Q: How does a binder grip a site that mixes exposed strand backbone, hydrophobic side chains and positive charges? The target is a DUF5988 family protein from Lentzea, and the binder is a nanobody.

Target: MTHHRVVLHGGPELSGTTRVCEVEDLSHSVKMIHGNGREHFTYSGATADVDGEELPRFDWVGRTKFAE

Starting nanobody: DVQLVESGGGLVQAGGSLRLSCAASGFTISKYLMYWGRQAPGKGREWVSGIESIVGNTAYASSVKGRFTISRDNAKNTLYLQMNNLKPEDTALYYCVKDLSESQSSDTSLGEYDYWGQGTQVTVSS

Predicted starting complex, target first:
Amino acid sequence: MTHHRVVLHGGPELSGTTRVCEVEDLSHSVKMIHGNGREHFTYSGATADVDGEELPRFDWVGRTKFAE
Amino acid sequence: DVQLVESGGGLVQAGGSLRLSCAASGFTISKYLMYWGRQAPGKGREWVSGIESIVGNTAYASSVKGRFTISRDNAKNTLYLQMNNLKPEDTALYYCVKDLSESQSSDTSLGEYDYWGQGTQVTVSS
């Protein structure tokens, strides 16, 4: 099993947060913390160019908030 | 069995500092989004701070930003909350909280579902 370097595309602005990360399995969704909640991403099946490198693209599918 | 055991609470004067710990067992904290919540007397639960496992980003409620710092020690499977410049308004029962699913998961549901510890009391006197 290897990690995959991927790019998170779409959703709200994630200023101060990198959009490039490592995932263990492309079939799994990814949750990123953002303010008082989480932004959810899933693999698109496609790639995107990031600084000349083609990375698997994960697309935003929604947000859930932390309990308040 | 999943367990979250909070400690480090106590009575402190305004302006003081405390460090809360959350010892986790039954799961690996580095795979989950973890956060601190709190509940003041007579009030609902309030999200305080979170840390995620993908790139290590942190987030804070506006009321604690600049005063509180969340961190973790993956080797000890332990989450921390450093609380500085404490105010009477910070008086609450503080909970360590685990997201139900891993930060990278086959679960595609968008449900909000968390596991909460028992809490540790923080009391800030004026």
């Amino acid at each position: 099993m290897t990690h995959h370097r991927v790019v998170l595309h779409g959703g709200p602005e994630l200023s101060g947060t990198t959009r490039v990360c490592e995932v263990e399995d492309l079939s799994h969704s990814v949750k990123m913390i953002h303010g008082n909640g989480r932004e959810h991403f899933t693999y698109s099946g496609a790639t995107a160019d990031v600084d000349g490198e083609e990375l698997p693209r994960f697309d935003w599918v929604g947000r859930t908030k932390f309990a308040e | 069995d999943v367990q979250l055991v909070e400690s480090g609470g106590g009575l402190v004067q305004a302006g003081g500092s405390l460090r809360l710990s959350c010892a986790a067992s039954g799961f690996t904290i580095s795979k989950y989004l973890m956060y601190w919540g709190r509940q003041a007397p007579g009030k609902g639960r309030e999200w305080v701070s979170g840390i995620e496992s993908i790139v290590g980003n942190t987030a804070y409620a506006s009321s604690v930003k600049g005063r509180f710092t969340i961190s973790r020690d993956n080797a000890k499977n332990t989450l921390y909350l450093q609380m500085n410049n404490l105010k009477p308004e910070d008086t609450a029962l503080y909970y360590c909280v685990k997201d139900l699913s891993e930060s990278q998961s086959s679960d595609t549901s968008l449900g909000e579902y968390d596991y909460w510890g028992q809490g540790t009391q923080v009391t800030v006197s004026s």

A: Any polar group it buries needs a partner to replace water. All structures and binding outcomes here come from computation, not measurement. Numbering runs sequentially along each chain, not by an antibody scheme.

Q: If we introduce L33V, E52Q, S101Y and S106D, should we expect improvement? Binder L33 rests on target I33 and F66, and E52 on target M32 and I33. S101 hydrogen-bonds to target K31, and S106 grazes target H28.

A: No, expect a steep decline. No reliable pose emerges, so the cause cannot be traced to one substitution.

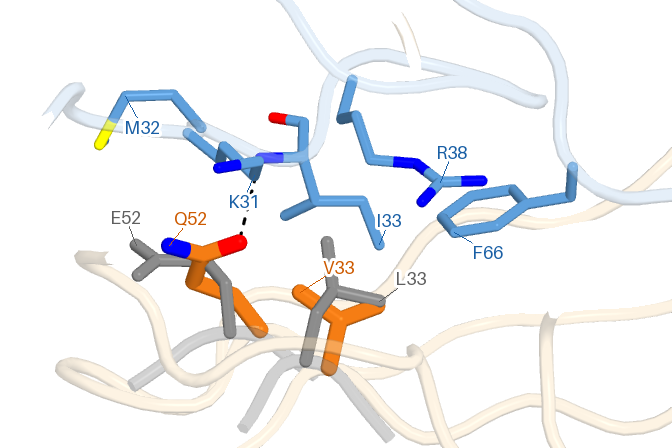
E52Q and L33V, with old side chains gray and new ones orange, beside target M32, I33 and F66 in blue. Each close-up shows one of several predicted models, with close polar atoms joined by dashes; the description keeps to bonds found in a majority of the models.

Q: Binder D99 forms salt bridges with target K31 and R38, and S103 pairs backbones with that lysine. How should D99S with S103F rank?

A: Far below the start, with no dependable pose predicted. Losing the carboxylate or adding a bulky ring could be responsible.

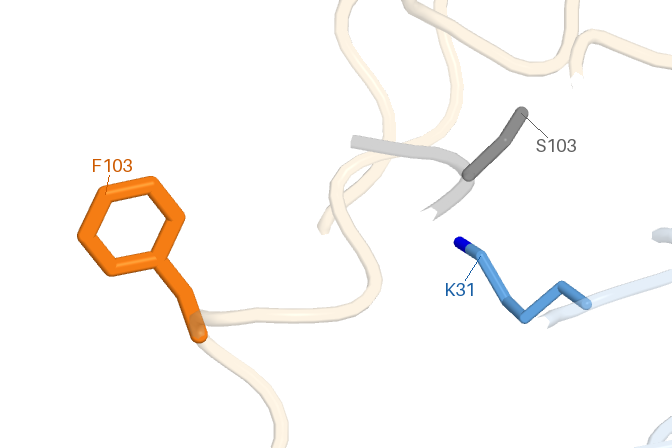
S103F near target K31, with the variant laid onto the earlier pose.

Q: Binder S105 makes backbone hydrogen bonds to target S29, while S106 brushes target H28. Is S105G with S106V likely to strengthen binding?

A: No, it is predicted to weaken it. Both positions keep their contacts, though binder I54 and V55 lose some packing. Glycine may loosen the loop.

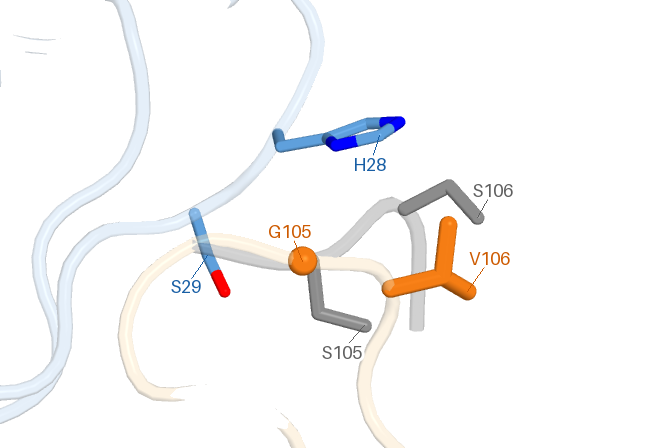
S105G and S106V beside target H28 and S29.

Q: Binder E52 lies against target M32 and I33, and L110 against target H40. Does E52D with L110R undermine the design?

A: No, it keeps pace in the prediction, and the start stays. D52 hydrogen-bonds to the backbone of target I33, while R110 only grazes target T64. A gain and a loss may cancel.

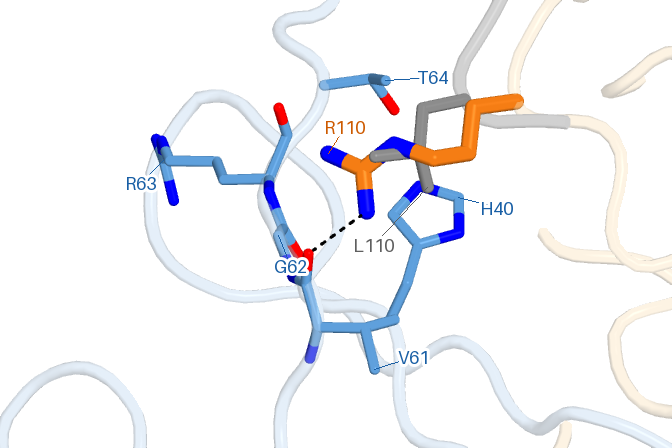
L110R with target H40, V61 and T64.

Q: Pair E52D with G111D instead, where the glycine has no steady contact. Does that gain or lose affinity?

A: It gains predicted affinity and becomes the best design so far. D52 again bonds to the backbone of target I33, this time with binder L110 retained. D111 finds no steady partner, so the contacts leave its share unexplained.

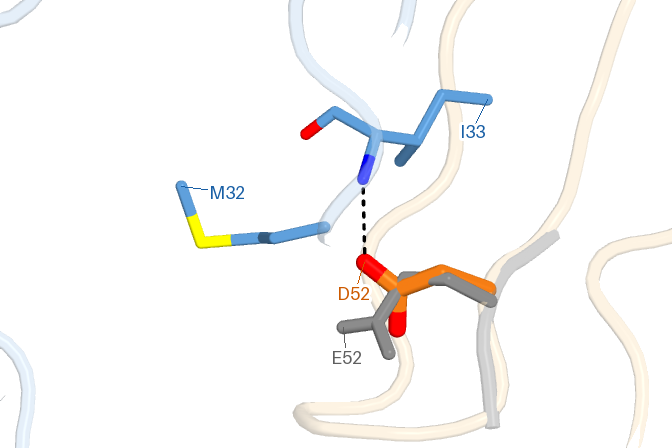
E52D beside target M32 and I33.

Q: On that background, should we expect improvement from D99E, S103D, S106G and E112S? Binder D99 and S103 hold target K31, and S106 skims target H28. E112 pairs with target K31 and lies against target R38, H40 and T64.

A: No, expect a large decline, with no convincing pose. Disturbing two acidic partners of the lysine at once may be too much.

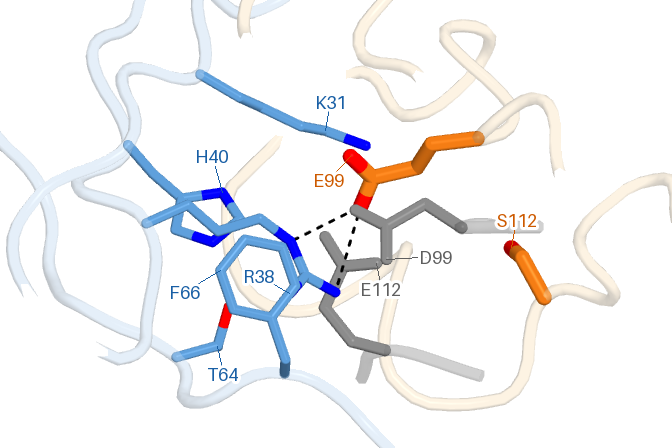
D99E and E112S with target K31, R38, H40 and T64.

Q: Binder T108 hardly reaches target S29, and D114 hardly reaches target R38. Where does T108L with D114L rank?

A: Below the best design so far, by prediction. L108 settles on target S29 and L114 on target F66, but binder L33 loses that ring and A59 loses target I33. The new packing may come at the expense of the old.

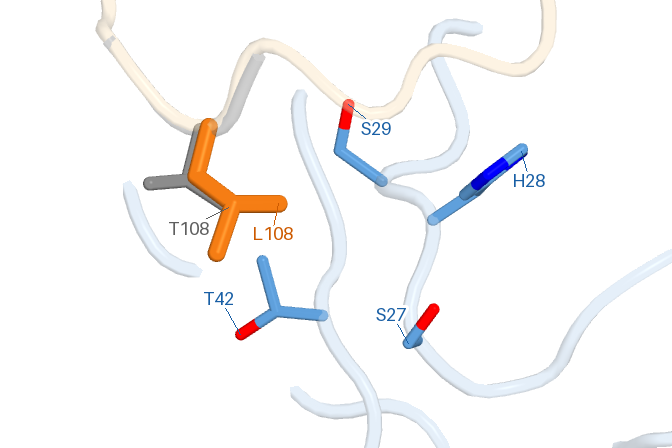
T108L near target S27, H28, S29 and T42.

Q: Binder L33 touches target I33, R38 and F66. Q104 hydrogen-bonds to the backbone of target E22 and E24 and rests on target V23. Is L33Y with Q104T likely to strengthen binding?

A: No, predicted binding is much weaker, and no pose is trustworthy. Tyrosine may crowd its site, or threonine may be too short to reach the backbone.

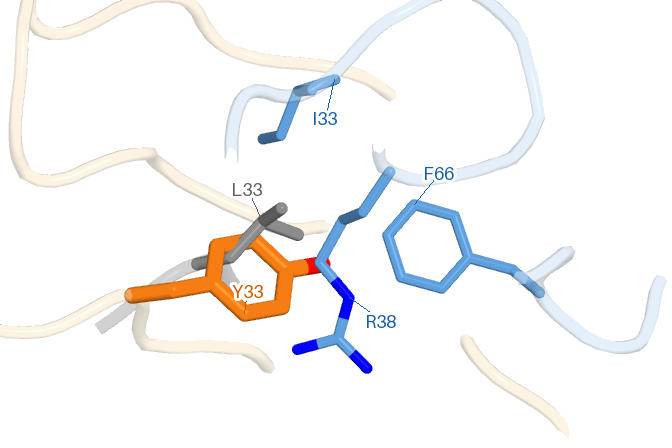
L33Y among target I33, R38 and F66.

Q: Does Q104L with D107L undermine what works? Besides those Q104 bonds, the backbone of binder D107 bonds to target S29.

A: Yes, it undermines predicted binding. The pose shifts, with L104 moving to target H40, V61 and G62 and L107 making little contact. Leucine cannot form the amide's hydrogen bonds, which may hold the loop in register.

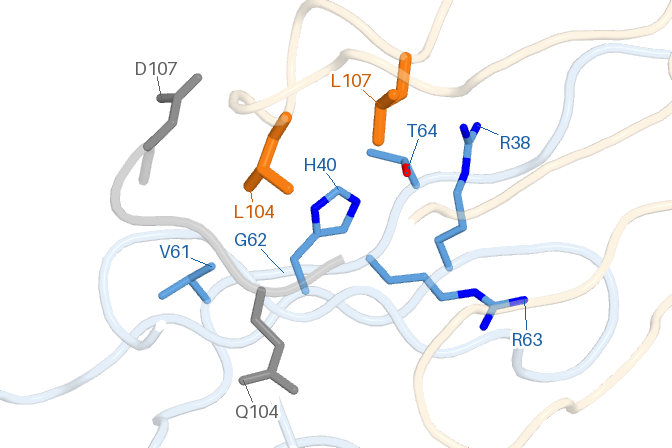
Q104L and D107L near target R38, H40, V61 and G62, with the old binder laid onto the new pose.

Q: Binder E102 only brushes target K31, as T108 does target S29. Tell me whether E102P with T108L gains or loses affinity.

A: It gains predicted affinity, and both carry forward. L108 lies against target S29, and binder S106 now meets target H28. Proline may stiffen the loop usefully. The leucine makes the same contact in an earlier, weaker variant, so that contact alone guarantees nothing.

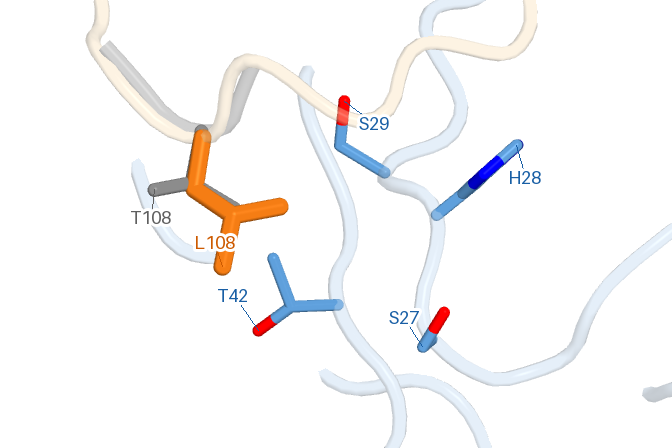
T108L beside target S27, H28, S29 and T42.

Q: Binder Y35 leans on target F66, and D99 bridges target K31 and R38. Should Y35R with D99G improve things?

A: No, expect a sharp decline. R35 keeps the ring contact but sits near target R38, and G99 has no steady partner. Lost salt bridges and repulsion between the arginines are the likely causes.

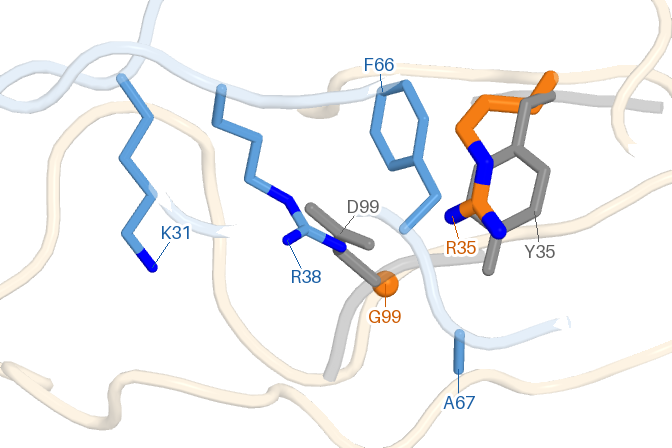
Y35R and D99G with target K31, R38 and F66.

Q: Binder I54 touches target C21 and V30, and N57 hydrogen-bonds to target T17. How does I54L with N57Q rank?

A: Level with the best design so far in the prediction, so neither is kept. Those contacts persist, while L54 adds target K31 and Q57 adds target I33. Similar side chains seem to do similar work here.

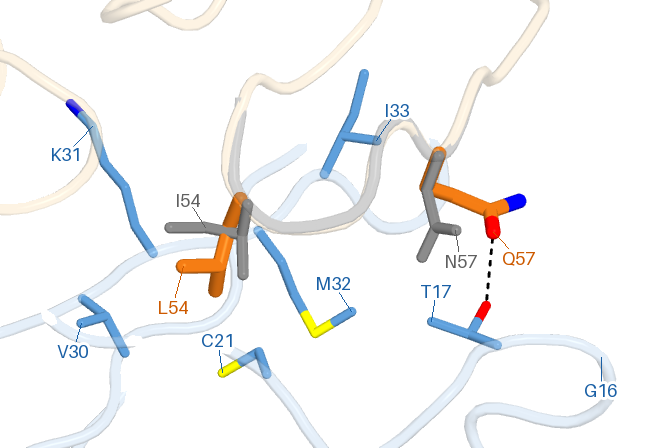
I54L and N57Q with target T17, C21, V30, K31 and I33.

Q: Are Y35R, S101G, S105K and L108I likely to strengthen binding? Binder Y35 meets target F66, S101 bonds through its backbone to target K31, and S105 and L108 hold target S29.

A: No, they are predicted to weaken it greatly. The pose shifts, R35 again approaches target R38, G101 only skims target K31, and K105 and I108 lose steady contact. Repulsion may compound a disengaged loop.

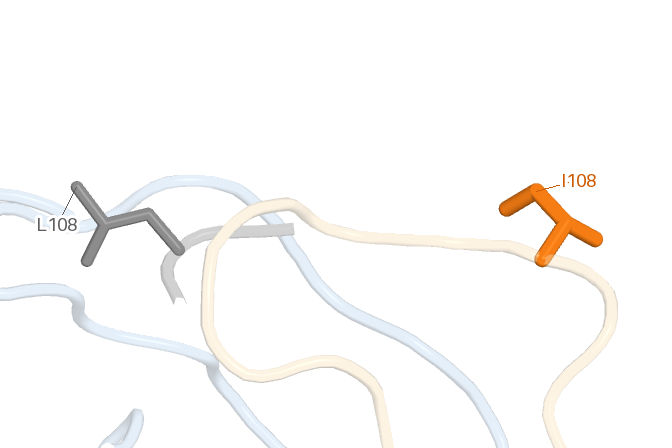
L108I, with the old binder laid onto the new pose.

Q: Binder T58 grazes target I33, and S103 pairs backbones with target K31. Does T58S with S103D undermine that?

A: No, it is predicted to keep pace, and is not adopted. S58 stays peripheral, and D103 keeps the backbone bond while leaning on the lysine. That bond needs no serine hydroxyl, which may explain the tolerance.

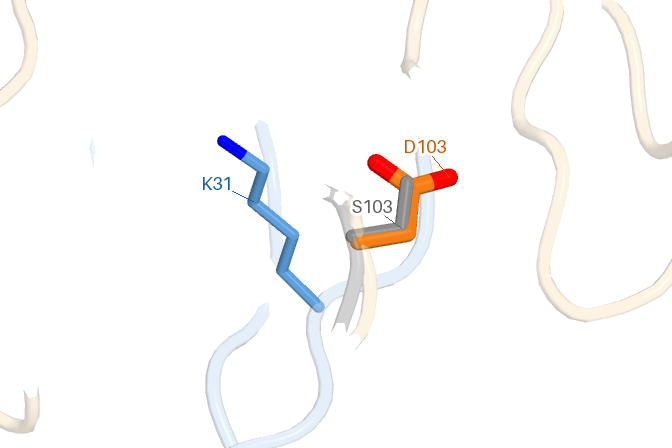
S103D beside target K31.

Q: Do S53A, V55T, E112A and D114L gain or lose affinity? Binder S53 has no steady contact, V55 touches target T18, and D114 brushes target A67. E112 forms salt bridges with target K31 and R38 and a hydrogen bond with target H40.

A: They gain predicted affinity, and all carry forward. A53, T55 and A112 make little or no contact, while L114 covers target F66 and A67. Binder Y35 hydrogen-bonds to target R38, and D111 pairs with target K31, perhaps making the glutamate dispensable. D114L also appears in a weaker variant, so its value may depend on context.

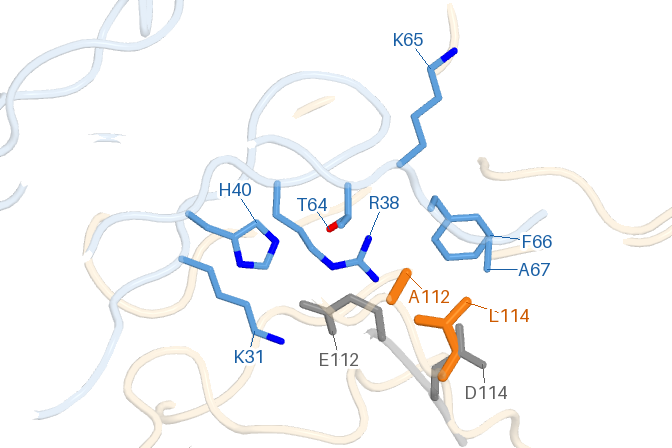
E112A and D114L with target K31, R38, F66 and A67.

Q: Should we expect improvement from N57H, S103D, S106R and L114Y? Binder N57 bonds to target G16 and T17, and S103 to target K31. S106 touches target H28, and L114 target F66 and A67.

A: No, expect a large decline, without a credible pose. Since S103D is tolerated earlier, the three larger side chains are likelier suspects.

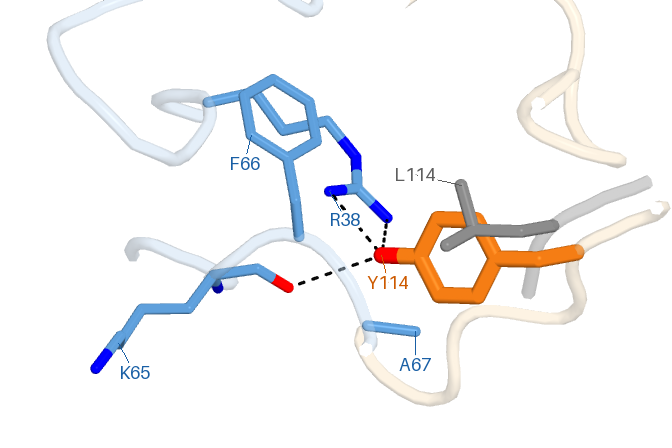
L114Y near target R38, K65, F66 and A67.

Q: How does a variant with G50E, S101G, D111K and L114D rank? Binder G50 grazes target I33, S101 and D111 engage target K31, and L114 covers target F66 and A67.

A: Far below the best design so far, with no reliable pose predicted. Lysine at 111 could repel target K31, and the new acids may be costly beside hydrophobic surface.

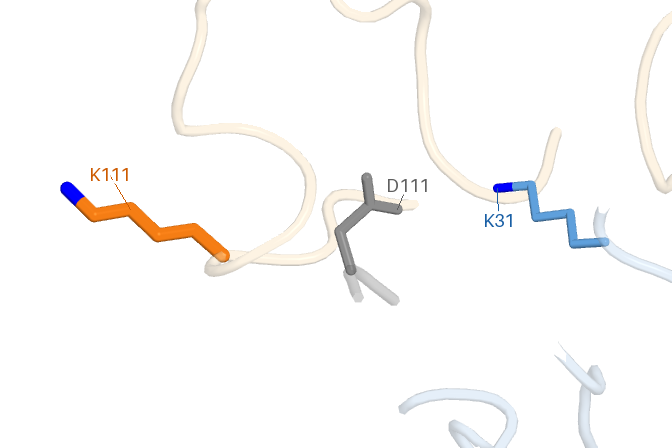
D111K near target K31, with the variant laid onto the earlier pose.

Q: Which design is best overall?

A: The one carrying E52D, S53A, V55T, E102P, T108L, G111D, E112A and D114L. It is predicted to bind far better than the start, with moderate confidence in its interface.

Final nanobody: DVQLVESGGGLVQAGGSLRLSCAASGFTISKYLMYWGRQAPGKGREWVSGIDAITGNTAYASSVKGRFTISRDNAKNTLYLQMNNLKPEDTALYYCVKDLSPSQSSDLSLDAYLYWGQGTQVTVSS

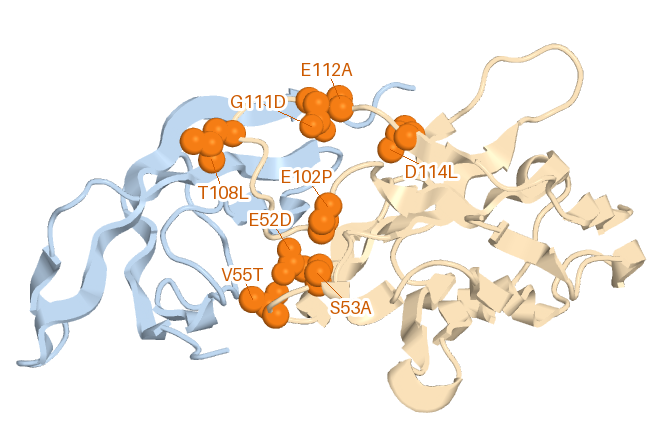
The final complex, with the target pale blue, the binder pale orange and side chains that differ from the start as orange spheres.

Q: What does this target want from a binder?

A: The predictions favor acids facing its basic patch: binder D99 against target K31 and R38, and D111 against that lysine. They favor hydrophobic cover around target I33 and F66, from binder L33, Y35, W47, L114 and W116, with a short aspartate at 52 reaching the target backbone.

They also favor a CDR3 that pairs its backbone with target S29 and K31 through binder positions 105 and 103. Glutamine at 104 appears to anchor it, alongside proline at 102 and leucines at 108 and 110.

They disfavor variants that replace binder D99, L33 or Q104, put positive charge at 35 or 111, or put glycine at 101 or 105. Because every variant combines substitutions, these preferences for single positions remain inferences.